# Nanobody mutations against a Hymenobacter DUF4142 protein

The target is a DUF4142 domain-containing protein from Hymenobacter.

Target sequence: MTYFPLLTLALLVAVPEVPTTAGPTAVEHYQQNPAETKFNRLGADMMAVVQRALSATNDAEAIATLQKEGAPLRQQAQQLRPTYAQWMAGLSSREKAGVRARLQNSSFATYFGTLETDPQLNNRLRSNPKLNQAVKDLLSTLDMRAK

Starting nanobody, numbered sequentially rather than by an antibody scheme: QVQLVESGGGLVQPGGSLRLSCAASGFLFIFYGMNWVRQPPGKGLEWVSGIEADGFEETYADSVEGRFTIIRDNDKKMVYLQMTSLKTEDTAVYYCAKDKKAFPGGSRSLGDLESEGQGTQVTVSS

Backbone model:
Amino acid sequence: MTYFPLLTLALLVAVPEVPTTAGPTAVEHYQQNPAETKFNRLGADMMAVVQRALSATNDAEAIATLQKEGAPLRQQAQQLRPTYAQWMAGLSSREKAGVRARLQNSSFATYFGTLETDPQLNNRLRSNPKLNQAVKDLLSTLDMRAK
Amino acid sequence: QVQLVESGGGLVQPGGSLRLSCAASGFLFIFYGMNWVRQPPGKGLEWVSGIEADGFEETYADSVEGRFTIIRDNDKKMVYLQMTSLKTEDTAVYYCAKDKKAFPGGSRSLGDLESEGQGTQVTVSS
């Protein structure tokens, strides 16, 4: 067995590592692109609207909430699209993969996945086509390549 | 339930062109990457092409790059495969496949894909 910086087998126990506990404070100069920040805010705001709407047991009330509180988010998405698309087009494949990895780990991406995997949420949406359509119409505005 | 319905296959001469279509339903289409896979006669499945959920990156197997174009239409929930310069080696049943995970990191592994359709036969024969 060959270890390149290290050594004796009997001493594998202790490699002093500098802890990266300074991570959050050490990244104070790192900033997301404003387009990514706006997209993440939009996704989080849409999650909140969907959660509020689905807290109502009355489907007409839920649909009304999605339409009313969703309207400004649809407008924000339309305004963001050209900026987001231009930003993404300028990224390398590695940089795009980073954007997607951060999105996959976001709370709103996790929540939107539960709409399809949580039995209670999924059964409600499947049982109520108008409600299901209202949710999907709002979330479809996150498509940054849409016209 | 996830449904993927392929169409547009047929018999074509080498050098010809064909456009395959996939109608998707039963899931939040814009959140998933979409792919084409194919099964040549007597062989296993092989990945052909993919397009990310966000629509900003397309990938292709080496054997089809430059000849095939994957396209998604999120409004219609459609995926297309525009095929040109077809070769006899392109003869296969073509399947549309959805990434299993939402907001994907561009999967090229068959194990990370979900296919539900019957496929569409493409035959390239002189």

All structures and binding effects here are computed predictions, not laboratory measurements.

1. Problem: What does F to Y at binder position 103 do? Solution: It is predicted to be harmless, and the start remains the incumbent, the best design so far. Both rings rest against target L103, Q104 and A109. Tyrosine seems to do the same job, and a new backbone hydrogen bond to Q104 brings no evident gain.

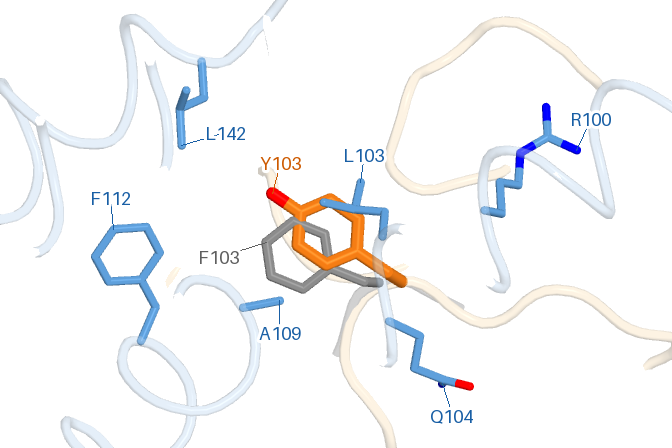
F to Y at position 103, with the old side chain gray, the new one orange and target residues, including L103, Q104 and A109, blue. Here and below, any dashes link polar atoms that lie close in one sampled model; the text counts only contacts that most of the models share.

2. Problem: What if L to P at position 28 accompanies F to Y at position 103? Solution: The pair is expected to reduce affinity sharply and is dropped. Binder L28 lies against target E116 and K136 and hydrogen-bonds to E116 through its backbone. Proline, which has no amide hydrogen to donate, only grazes them. Y103 also loses target Q104, but it is tolerated alone, so proline is the likelier cause.

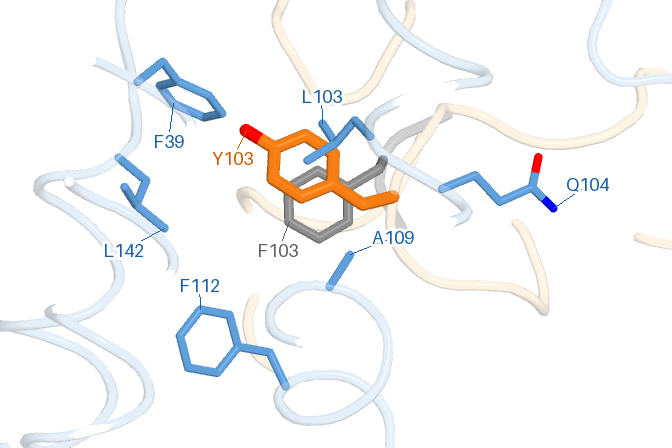
F to Y at position 103, near target L103, Q104 and A109.

3. Problem: How does G to P at position 105 fare? Solution: It outperforms the incumbent in silico and is carried forward. Glycine has no lasting contact, whereas proline brushes target Q104, and binder A102 gains a backbone hydrogen bond to that residue. Proline may stiffen the loop in a useful shape.

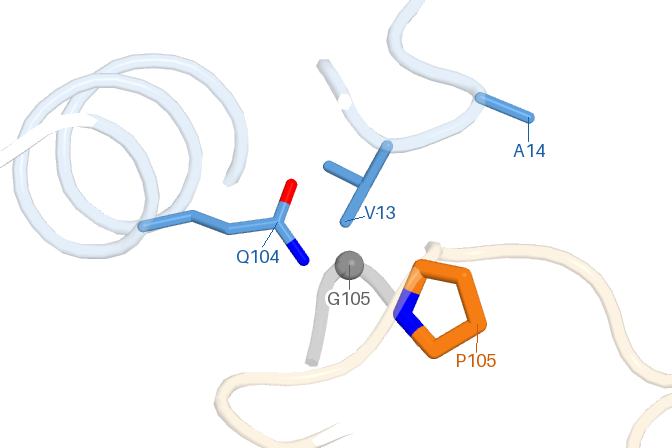
G to P at position 105, near target V13, A14 and Q104.

4. Problem: What follows from F to E at position 27 with D to E at position 54? Solution: They are predicted to diminish binding greatly, and neither is kept. In the incumbent, F27 skims target E116 and D54 forms a salt bridge with target R100. The new design cannot be placed reliably on the target, so contacts cannot show which mutation is responsible.

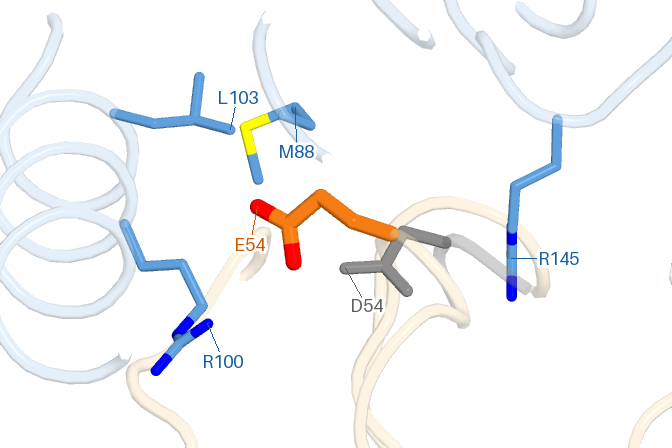
D to E at position 54, near target M88, R100 and R145.

5. Problem: What about F to D at position 31 with F to W at position 103? Solution: This design underperforms badly in silico and is discarded. Binder F31 normally nestles against target F112, L139 and L142, and F103 against target L103, Q104 and A109. Burying a charge in the first patch is probably costly, and tryptophan may crowd the second, but no dependable complex emerges and the effects cannot be separated.

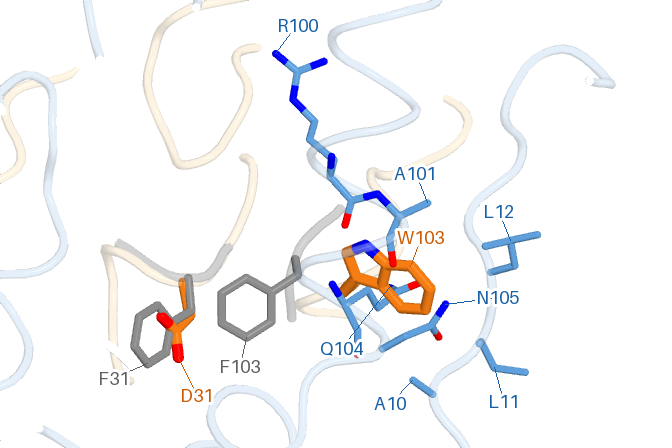
F to D at position 31 and F to W at position 103, overlaid on the earlier pose, with target R100, A101 and Q104.

6. Problem: How does F to W at position 56 compare? Solution: It is expected to hurt, so F56 stays. Phenylalanine fits among target Y84, A85, M88, M144 and R145. Tryptophan reaches target K96 but gives up Y84 and M144, suggesting that the larger ring sits less well here.

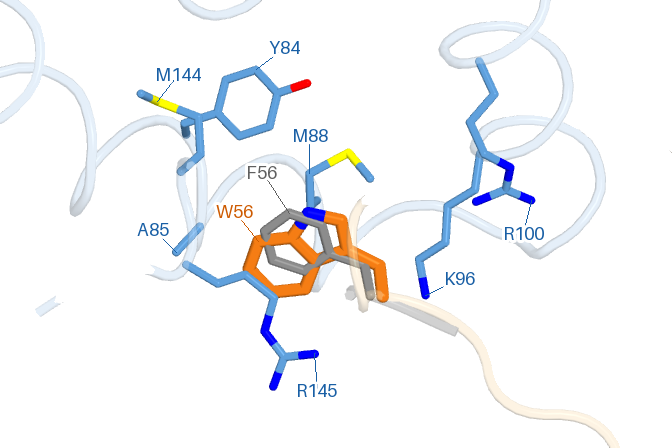
F to W at position 56, among target Y84, M88, K96 and M144.

7. Problem: What is the effect of I to F at position 30? Solution: The mutation is predicted to be harmful and is left behind. The residue keeps target S140 and trades D143 for L139, while the binder shifts. Although P105 settles against target Q104, F31 loses target L142. The added bulk may unseat its neighbor.

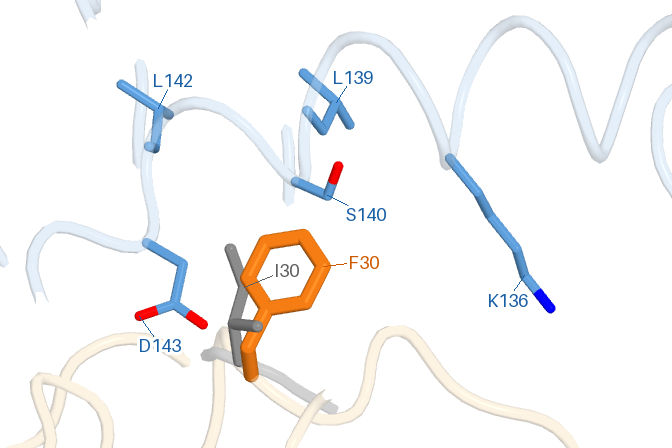
I to F at position 30, near target L139, S140 and D143.

8. Problem: What comes of S to R at position 107 with S to P at position 109? Solution: Together they are expected to enhance affinity, and both join the incumbent. Neither position holds a consistent target contact before or after, but binder P105 now meets target R100. An indirect effect on loop shape is plausible, though neither mutation can be credited alone.

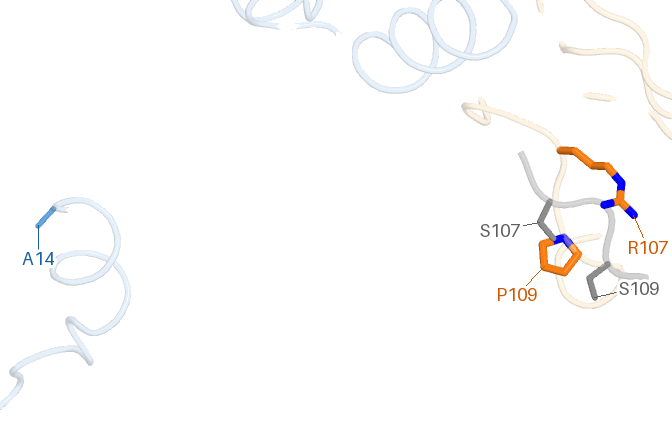
S to R at position 107 and S to P at position 109, with target A14.

9. Problem: What does F to V at position 103 do? Solution: A large drop in affinity is predicted, so F103 stays. Valine loses the ring's hold on target L103, Q104 and A109, presumably because it is too short. The binder shifts: L28 trades target K136 for F112, Y32 loses its hydrogen bond to target E116, and F56 leaves target M144.

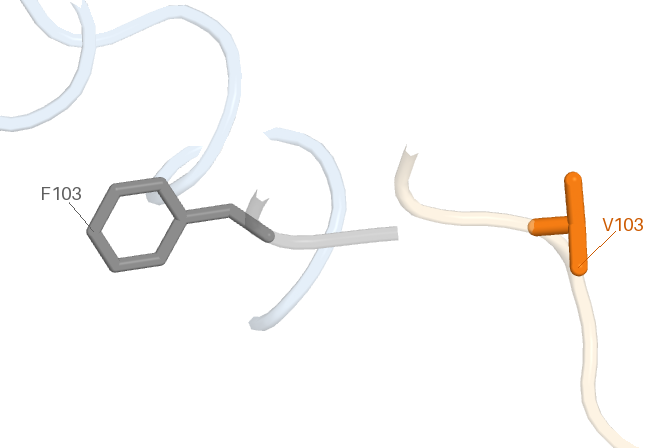
F to V at position 103, with the old binder overlaid on the new pose and no target residue near enough to draw.

10. Problem: How do G to L at position 55 and F to P at position 103 fare together? Solution: They are expected to hurt severely and are rejected. The incumbent's G55 backbone hydrogen-bonds to target R145, while F103 covers the patch around target L103. Leucine may strain the backbone and proline removes the aromatic ring, but without a trustworthy pose both explanations remain conjecture.

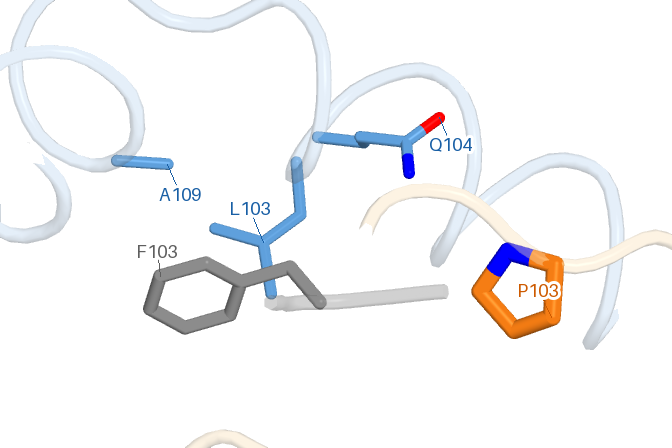
F to P at position 103, overlaid on the earlier pose, with target L103, Q104 and A109.

11. Problem: What happens with P to I at position 105? Solution: Predicted binding is about level, and P105 is retained. Isoleucine keeps target A101 and exchanges R100 for Q104. Binder F103 gains target F112, while A102 loses its backbone hydrogen bond to target Q104, so the changes may cancel.

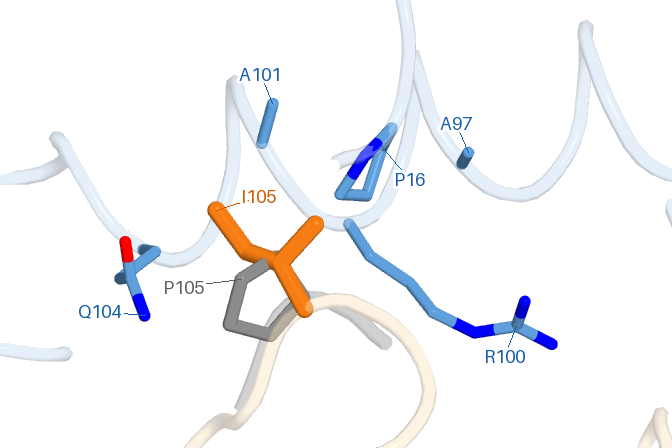
P to I at position 105, with the old binder overlaid on the new pose, near target R100, A101 and Q104.

12. Problem: How does A to M at position 102 compare? Solution: It is predicted to boost binding and enters the incumbent. The backbone hydrogen bond to target Q104 survives, and the longer side chain reaches target G113, where the absence of a side chain probably leaves room. Binder P105 also picks up target A97.

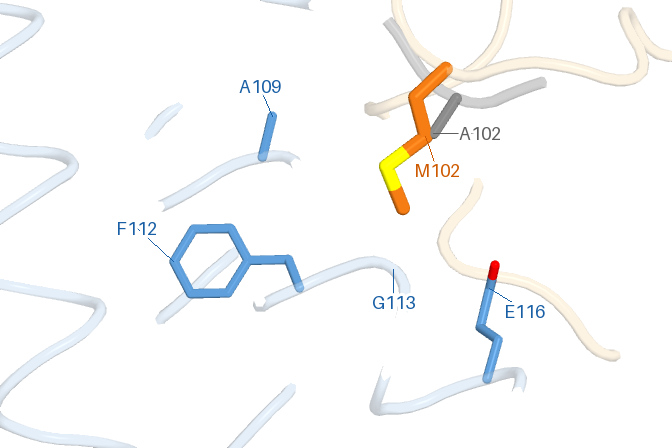
A to M at position 102, near target F112, G113 and E116.

13. Problem: What follows from E to R at position 57? Solution: The design underperforms by a wide margin in silico, so E57 stays. Arginine preserves the hydrogen bond to target S93 but loses the contact with target K96 and the salt bridge with target R100. Those basic residues probably repel it, and a contact gained between binder I30 and target D143 does not compensate.

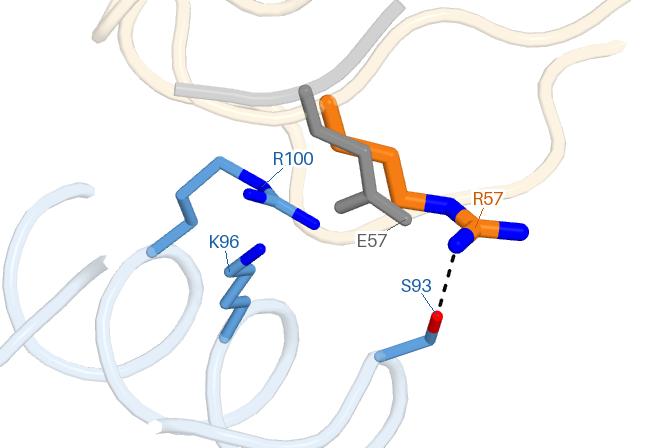
E to R at position 57, near target S93, K96 and R100.

14. Problem: What is the effect of L to K at position 28? Solution: It is predicted to be very harmful and is not adopted. Lysine keeps the backbone hydrogen bond to target E116 and still touches E116 and K136, but loses target L139. Lost hydrophobic contact and a like charge beside K136 may both matter.

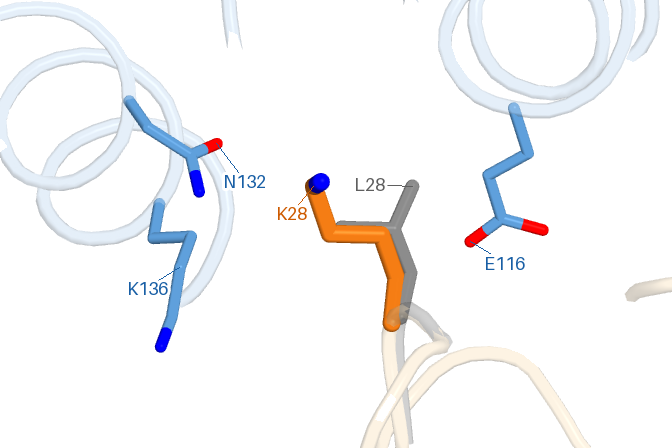
L to K at position 28, with the old binder overlaid on the new pose, near target E116, N132 and K136.

15. Problem: What about Y to H at position 32? Solution: Little change in affinity is expected, and the incumbent stands. Either ring leans on target E116 and hydrogen-bonds to it, which likely explains the tie. Binder M102 also reaches E116, without evident benefit.

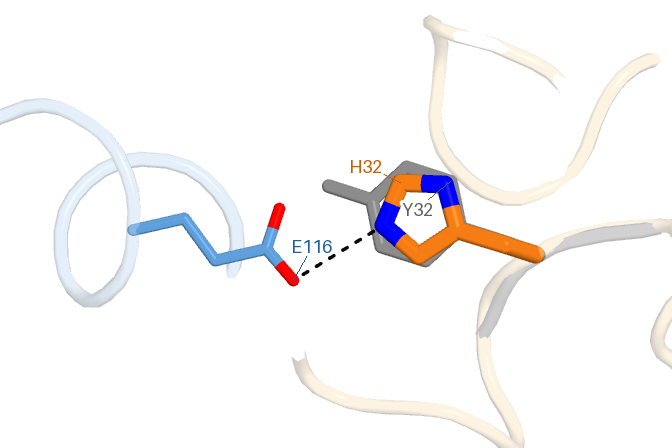
Y to H at position 32, with the old binder overlaid on the new pose, beside target E116.

The best design overall far outperforms the start in silico. It carries A to M at position 102, G to P at position 105, S to R at position 107 and S to P at position 109.

Final sequence: QVQLVESGGGLVQPGGSLRLSCAASGFLFIFYGMNWVRQPPGKGLEWVSGIEADGFEETYADSVEGRFTIIRDNDKKMVYLQMTSLKTEDTAVYYCAKDKKMFPPGRRPLGDLESEGQGTQVTVSS

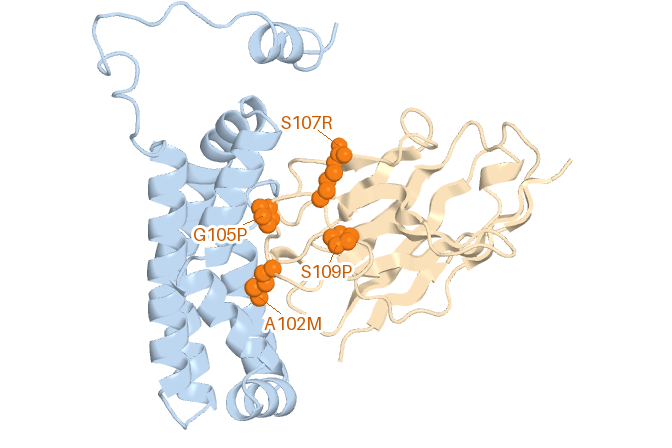
The final complex, with the target pale blue, the binder pale orange and side chains that differ from the start as orange spheres.

The predictions favor hydrophobic side chains of well-matched size against this mostly helical site: binder L28 and F31 around target L139, I30 on target S140, F56 beside target Y84 and M88, and F or Y at position 103 against target L103. They also favor keeping the polar partners: acidic D54 and E57 facing target R100, Y or H at position 32 bonding to target E116, and backbone hydrogen bonds from positions 28, 55 and 102. The binder's long loop does best with M102 reaching target G113, P or I at position 105, and the R107 and P109 pair. The predictions argue against positive charge at positions 28 and 57, probably proline at 28, bulkier rings at 30 and 56, and a small side chain at 103.